The starting design is a nanobody directed at the TPR repeat-containing protein YrrB from Halodesulfovibrio.

Target sequence: MSDYQTLKVLGEYHLALGDTLKAIECFEGAMELNNESSEPLLGLAAVSIFAGDHDGALSLYMKAAAMEKSARAHAGIGLVLAEQGKHDESFTHFLTALSINPVDKVALNCLLQQGYSTERVEEILPAFARALEEDETDTAVRFSYATCLFSTNRKDESIAEFNKILRLDPEHKATKEVLTHIAA

Starting nanobody sequence: QVQLVESGGGLVQAGGSLRLACIASGRTSSLYDVAWFRQAPGKEREFVAAIRLDLGVKYYGESVKGRFTISRDNAKNTVYLQMNRLKPEDTAVYFCAASDRKRPAGTLPSDWDFWGQGTQVTVSS

Predicted starting complex, target first:
Amino acid sequence: MSDYQTLKVLGEYHLALGDTLKAIECFEGAMELNNESSEPLLGLAAVSIFAGDHDGALSLYMKAAAMEKSARAHAGIGLVLAEQGKHDESFTHFLTALSINPVDKVALNCLLQQGYSTERVEEILPAFARALEEDETDTAVRFSYATCLFSTNRKDESIAEFNKILRLDPEHKATKEVLTHIAA
Amino acid sequence: QVQLVESGGGLVQAGGSLRLACIASGRTSSLYDVAWFRQAPGKEREFVAAIRLDLGVKYYGESVKGRFTISRDNAKNTVYLQMNRLKPEDTAVYFCAASDRKRPAGTLPSDWDFWGQGTQVTVSS
């Protein structure tokens, strides 16, 4: 393992233990060794979140996103903006994260919540469809997708997606229960 | 050559708030980080908080975590300490400190090169 990778892993380890001074030292050291990678900035952003410094975290996530394409950076930006009540900007950043990594679970879950709360469920359907193209066996994502289809008046498509869950897991209780209600 | 001047100290009742400012002058473009320390009568200087000026990375002493916030105003070369929910134990002379060299995150007074003259904060019960 390179010195860069060692410092990055140690930074994450110290942060998990709550030793923010050592985490900062490790991530700053990693940045010295590789100033072309955004990953140490993402580590420092996580330290800022741990310390309750959401504005500082936002600044670091934005700097990371300016250096390279990073789904983690955009998901982090989206989370901070959502907490600040800036829901339109947050939505855009979650979509950007998913354009970089279609199966990012944080971005998918946040986008789902934002889609319902801002009445923009139709807009999130393509991101969920793409995630399922990347992992056709993700039952949780497919359940959410099917529910979104139902809520946007696409009943036949919703039923088709719920049935795909049952082909993989015939005893999926939530799916069986929902199909009973919507097929009646 | 860097000079640091603290302001904003005073008398406040327990539970109250104060905002300290550290105003830097001289060759301030070379500063790497700024910290606040405090010294109660008969005690050694205690680390309070620090900020890396470039990236804004911050760290705090355990006794003030959650109550105090350090920040910077890049346009005016000023670093602030917002002190909330003040206690009589926070009574001290508060000093601004700075360094112009990249170095590990430090909490000891010997880690810092430039010092202000201090501002008195008194918290009455």

Residues are numbered sequentially along each chain, not by an antibody scheme. All structures and changes in binding described here come from computation, not measurement.

The nanobody rests against a largely helical face. In its CDR2 loop, Leu55 lies on the target's Met31, Leu41, Leu60 and Lys63, Val57 on the target's Ile24 and Leu44, and Tyr59 on the target's Leu21 and Ile24. Binder residues Arg52, Lys58 and Lys102 form salt bridges with the target's Glu28, Asp53 and Glu32, respectively, while Pro104 of CDR3 leans on the target's Glu25. Each mutant is made from, and compared with, the template: the best design so far, initially this one.

The first mutant, with proline in place of Leu55 and serine in place of Thr107, shows a large predicted loss in affinity. No reliable binding arrangement emerges. Thr107 only grazes the target's Leu21, so the likelier cause is proline, which shortens a well-packed side chain and constrains the CDR2 backbone.

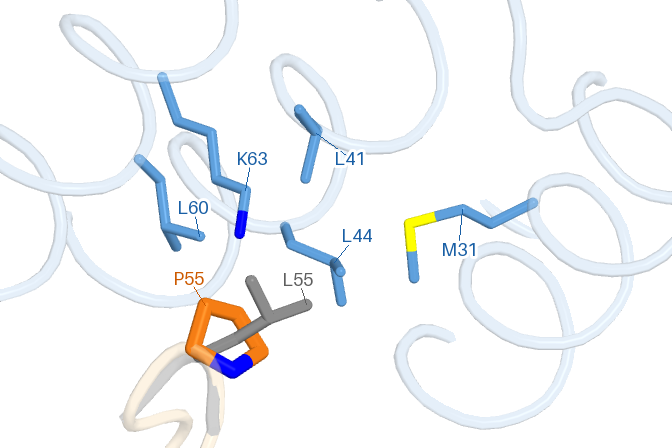
Proline in place of Leu55, overlaid on the template's pose near target Met31, Leu41 and Leu60, with the old side chain gray, the new orange and target residues blue. Throughout, dashed lines are the polar contacts of just the one model drawn; the description keeps to bonds found in a majority of the models.

With aspartate in place of Tyr59 and glycine in place of Lys102, the modelled association deteriorates sharply, leaving the pose uncertain. Aspartate would bring charge to the target's nonpolar Leu21 and Ile24, and glycine cannot bridge to its Glu32. Either could be responsible.

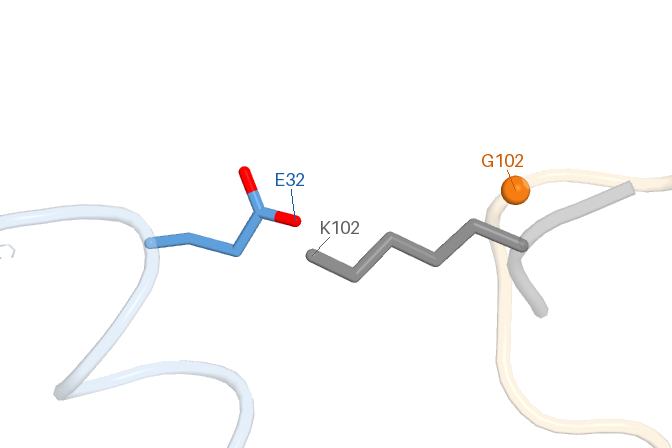
Glycine in place of Lys102, overlaid on the template's pose beside target Glu32.

In the mutant with arginine in place of Tyr59 and phenylalanine in place of Pro104, the binder's predicted hold is far weaker, with no dependable fit. A positive charge may suit the target's Leu21 and Ile24 poorly, while phenylalanine could crowd its Glu25.

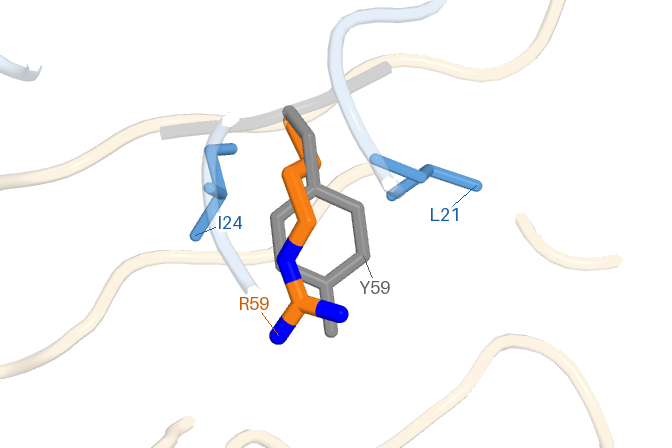
Arginine in place of Tyr59, overlaid on the template's pose near target Leu21 and Ile24.

Proline in place of Val57, together with phenylalanine in place of Tyr59, brings a steep fall in computed affinity. The binder's position becomes unclear. Phenylalanine keeps the aromatic ring, so suspicion falls more on proline, which could distort the backbone facing the target's Ile24 and Leu44.

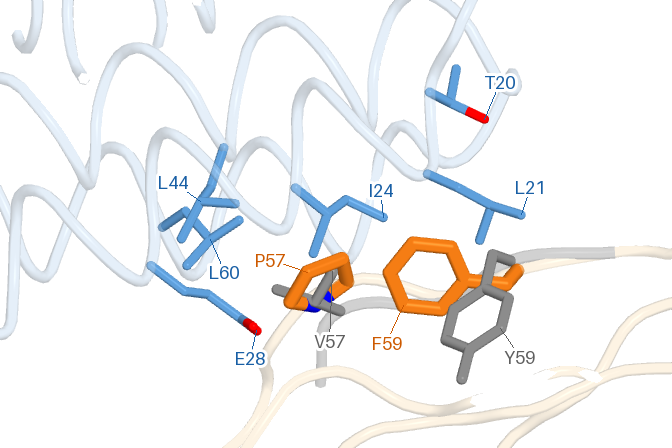
Proline in place of Val57 and phenylalanine in place of Tyr59, overlaid on the template's pose near target Leu21, Ile24 and Leu44.

With alanine in place of Arg52 and leucine in place of Val57, predicted association worsens greatly, and no trustworthy complex results. Alanine gives up the salt bridge to the target's Glu28. Leucine remains nonpolar but branches farther from the backbone than valine, perhaps fitting the target's Ile24 and Leu44 less well.

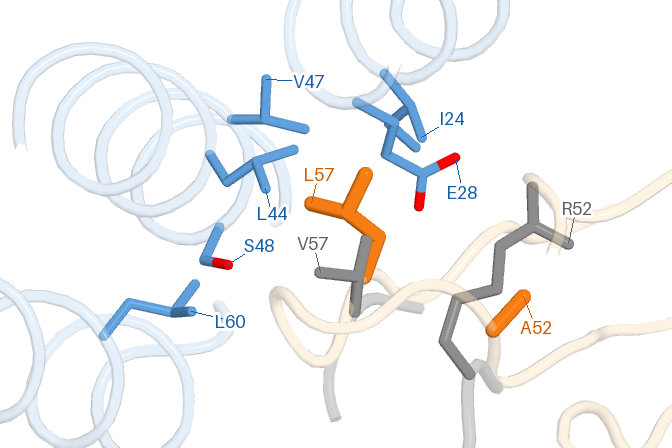
Alanine in place of Arg52 and leucine in place of Val57, overlaid on the template's pose near target Ile24, Glu28 and Leu44.

In the mutant with tryptophan in place of Tyr32 and tyrosine in place of Leu55, the modelled hold is stronger. Tyr55 keeps the target's Met31 and Leu41, trading its Leu60 and Lys63 for Glu28 and Leu44. A broad ring with a polar tip plausibly suits this hydrophobic patch and its charged rim. In CDR1, Trp32 makes no lasting contact, where Tyr32 brushes the target's Glu28. The binder's framework Lys65 also gains contact with the target's Ala51, Arg103 with its Glu25, and Pro104 with its Ile24. Tyr55 seems the likelier contributor, though it is not tested alone. Both edits enter the template.

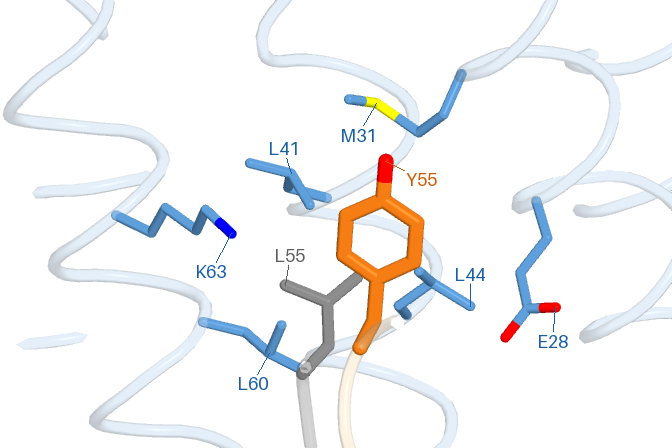
Tyrosine in place of Leu55, among target Glu28, Met31, Leu41 and Leu44.

The mutant with lysine in place of Arg103 and histidine in place of Pro104 registers a large loss in predicted affinity and lacks a convincing pose. In the template, Arg103 forms a salt bridge with the target's Glu25. Lysine preserves that charge, so losing the rigid proline ring against the target's Ile24 and Glu25 may matter more.

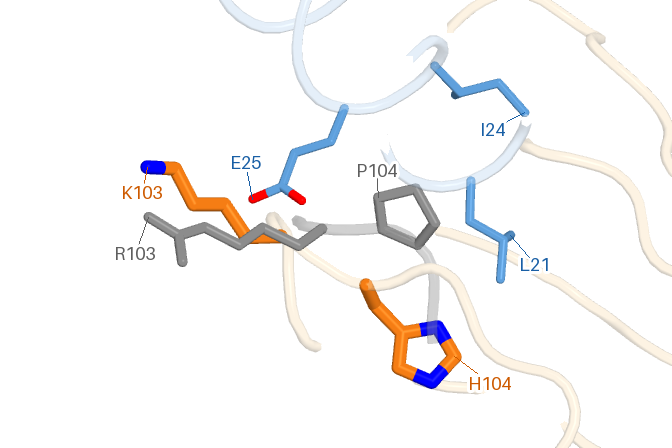
Lysine in place of Arg103 and histidine in place of Pro104, overlaid on the template's pose near target Ile24 and Glu25.

With leucine in place of Val57 and glutamate in place of Pro104, computed association declines severely, and the arrangement is doubtful. Glutamate would face a like charge in the target's Glu25, while leucine alters the packing against its Ile24 and Leu44.

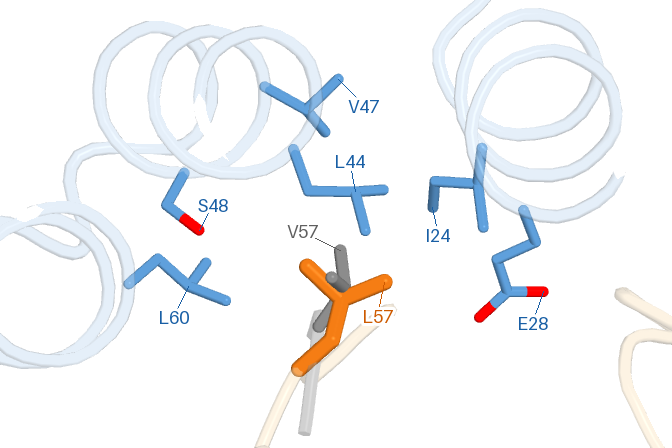
Leucine in place of Val57, near target Ile24, Leu44 and Val47.

In the mutant with leucine in place of Tyr59 and glutamate in place of Pro104, the expected hold is much weaker. No clear fit is found. Repulsion from the target's Glu25 is again possible, so leucine's own suitability for the target's Leu21 and Ile24 stays unknown.

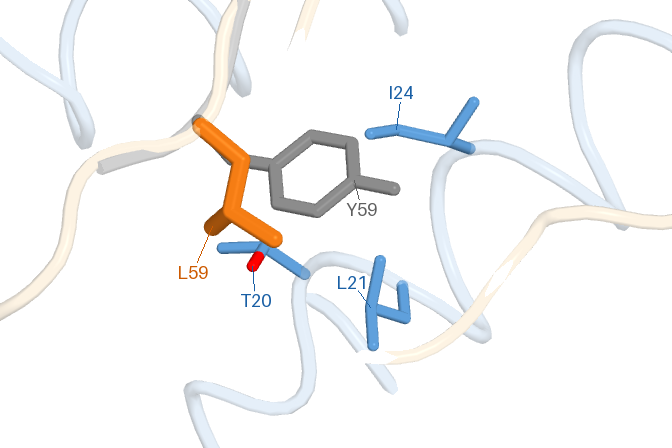
Leucine in place of Tyr59, overlaid on the template's pose near target Leu21 and Ile24.

Phenylalanine in place of Ser29, with histidine in place of Tyr55, produces a large drop in modelled affinity and an unreliable pose. Ser29 in CDR1 has no regular target contact. Histidine, smaller and more polar than tyrosine, probably covers the target's Met31, Leu41 and Leu44 less well.

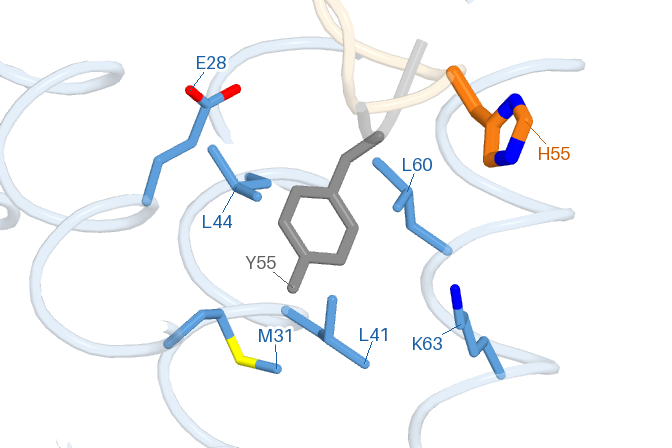
Histidine in place of Tyr55, overlaid on the template's pose near target Met31, Leu41 and Leu44.

With isoleucine in place of Val57 and leucine in place of Gly106, predicted association falls away sharply, leaving the binder's placement unresolved. Isoleucine adds bulk against the target's Ile24 and Leu44. Gly106 scarcely reaches the target's Leu21, but CDR3 may need its flexibility or small size.

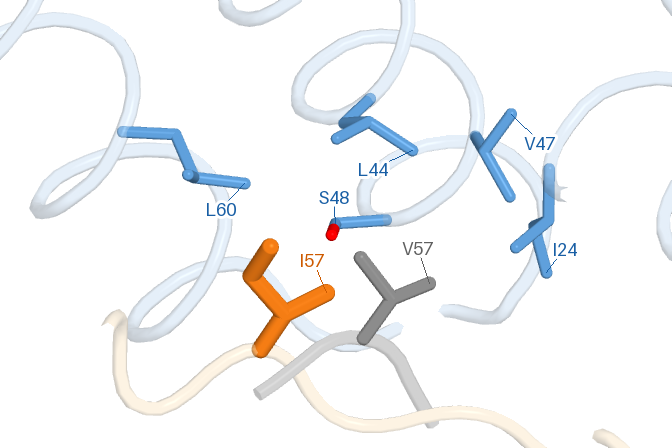
Isoleucine in place of Val57, near target Ile24, Leu44 and Val47.

In the mutant with arginine in place of Lys58 and serine in place of Arg103, the computed hold is about the same. Arg58 retains the salt bridge to the target's Asp53, though not the packing. Ser103 hydrogen-bonds to the target's Glu25 instead of forming a salt bridge, and Pro104 gains the target's Leu21. Both acids keep a partner, which may explain the tolerance. Neither edit is carried forward.

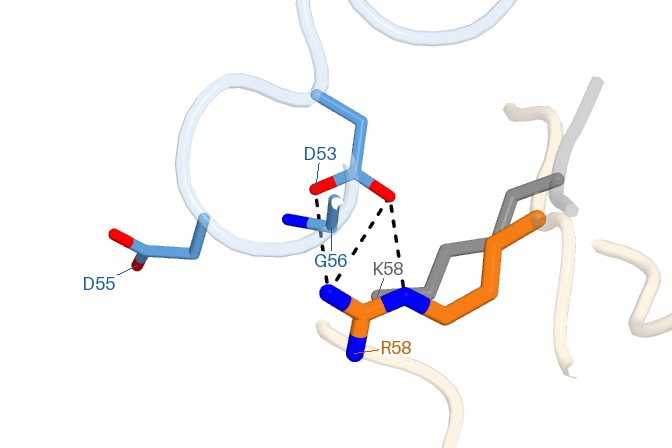
Arginine in place of Lys58, beside target Asp53.

The mutant with histidine in place of Tyr55 and aspartate in place of Thr107 shows a heavy loss in predicted affinity, without a dependable pose. Aspartate puts charge near the target's Leu21, but a second decline with histidine points toward poorer coverage of the target's hydrophobic patch.

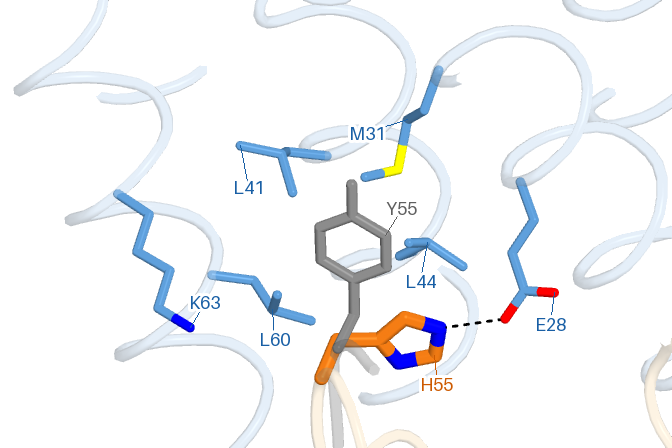
Histidine in place of Tyr55, among target Glu28, Met31, Leu41 and Leu44.

With asparagine in place of Arg52 and isoleucine in place of Lys58, modelled association deteriorates greatly, and no credible arrangement remains. Neutral side chains cannot keep the salt bridges to the target's Glu28 and Asp53, and asparagine may fall short of its Ile24, which Arg52 touches in the template.

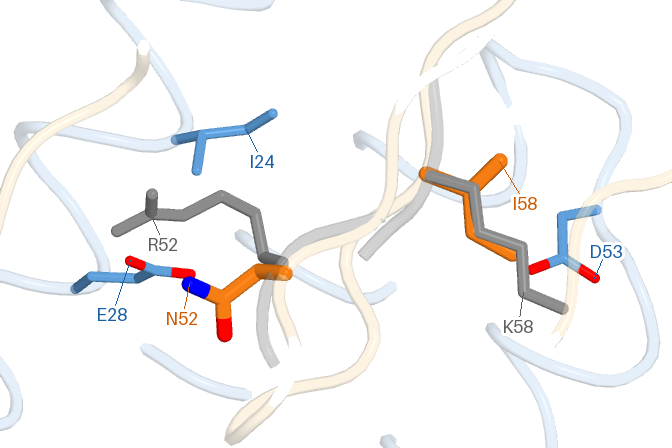
Asparagine in place of Arg52 and isoleucine in place of Lys58, overlaid on the template's pose near target Ile24, Glu28 and Asp53.

In the mutant with isoleucine in place of Val57 and aspartate in place of Tyr59, the predicted hold is far weaker and the pose indefinite. Both edits have appeared in earlier declines. Crowding at the target's Leu44, charge beside its Leu21 and Ile24, or both could be at work.

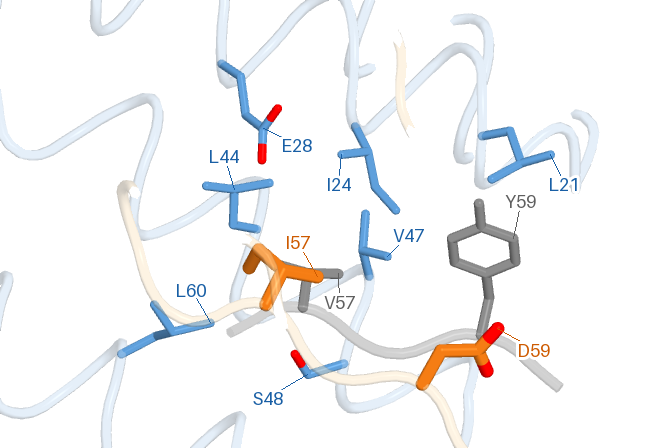
Isoleucine in place of Val57 and aspartate in place of Tyr59, near target Leu21, Ile24 and Leu44.

Tyrosine in place of Trp32, with aspartate in place of Leu108 in CDR3, yields a gain in computed affinity. Neither position touches the target consistently before or after, so contacts do not explain the result. The return to the original tyrosine suggests that tryptophan is dispensable. Both edits pass into the template.

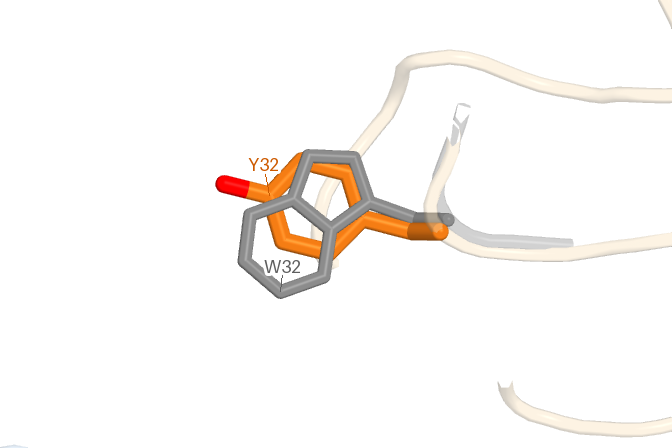
Tyrosine in place of Trp32, with no target residue near enough to draw.

With arginine in place of Tyr55 and methionine in place of Tyr59, predicted association weakens drastically, with no settled fit. Flexible chains replace the rings lying on the target's Met31, Leu41 and Leu44 and on its Leu21. Arginine might pair with the target's Glu28, but probably suits the nonpolar surface poorly.

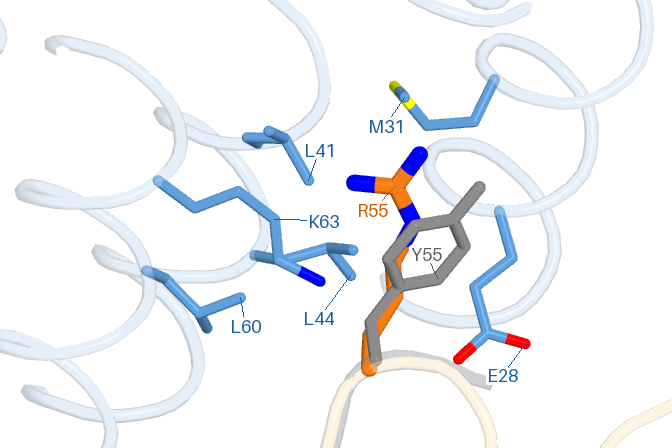
Arginine in place of Tyr55, overlaid on the template's pose near target Glu28, Met31, Leu41 and Leu44.

In the mutant with lysine in place of Asp54 in CDR2 and glutamate in place of Ser110 in CDR3, the modelled hold is stronger. Neither position makes sustained target contact in either design, leaving the gain unexplained. Reversing the charge at binder position 54 might ease repulsion from this acidic face, but that is conjecture. Both edits are kept.

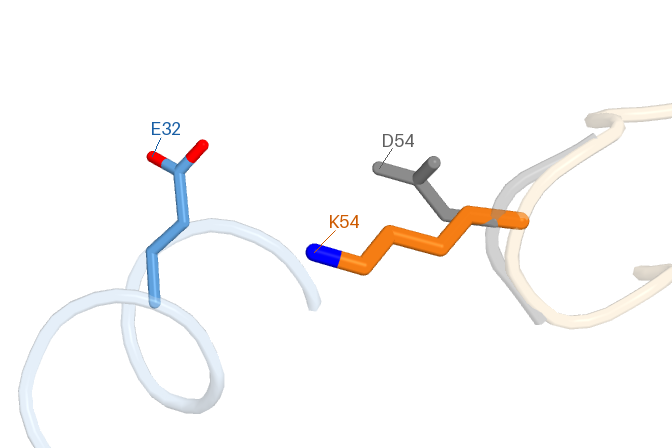
Lysine in place of Asp54, with target Glu32.

This mutant is the best design overall, predicted to bind far better than the start, with moderate confidence in its interface. It carries lysine in place of Asp54, tyrosine in place of Leu55, aspartate in place of Leu108 and glutamate in place of Ser110.

Final nanobody sequence: QVQLVESGGGLVQAGGSLRLACIASGRTSSLYDVAWFRQAPGKEREFVAAIRLKYGVKYYGESVKGRFTISRDNAKNTVYLQMNRLKPEDTAVYFCAASDRKRPAGTDPEDWDFWGQGTQVTVSS

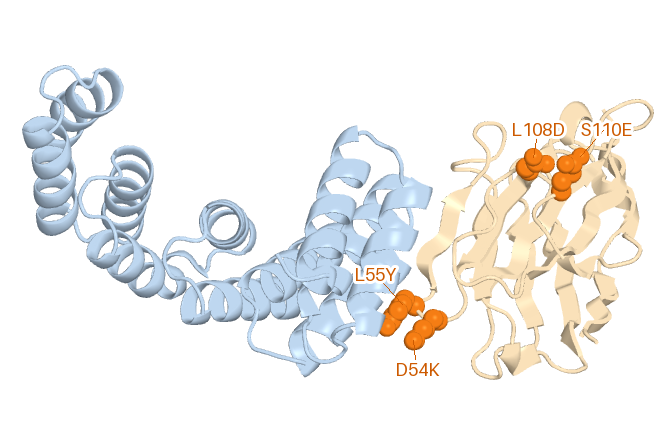
The final complex, with the target pale blue, the binder pale orange and side chains that differ from the start as orange spheres.

The predictions favor a binder that covers this target's hydrophobic patch and pairs with the acids around it. CDR2 supplies the core. Position 55 favors a large, mostly nonpolar ring, with tyrosine spanning the target's Glu28, Met31, Leu41, Leu44 and Lys63. Compact Val57 fits the target's Ile24, Leu44 and Val47, and aromatic Tyr59 covers its Leu21. In CDR3, rigid Pro104 rests on the target's Ile24 and Glu25.

At the rim, the predictions favor positive side chains at binder positions 52, 58 and 102, facing the target's Glu28, Asp53 and Glu32. Lysine or arginine appears acceptable at 58, and arginine or serine at 103, beside the target's Glu25. Framework Lys65 adds a hydrogen bond to the backbone of the target's Phe50 and lies against its Ala51.

The predictions disfavor proline at binder positions 55 and 57, histidine or arginine at 55, extra bulk at 57, replacing Tyr59 or Pro104, and neutralizing Arg52, Lys58 or Lys102. Because every mutant combines two edits, these preferences remain inferences rather than isolated effects.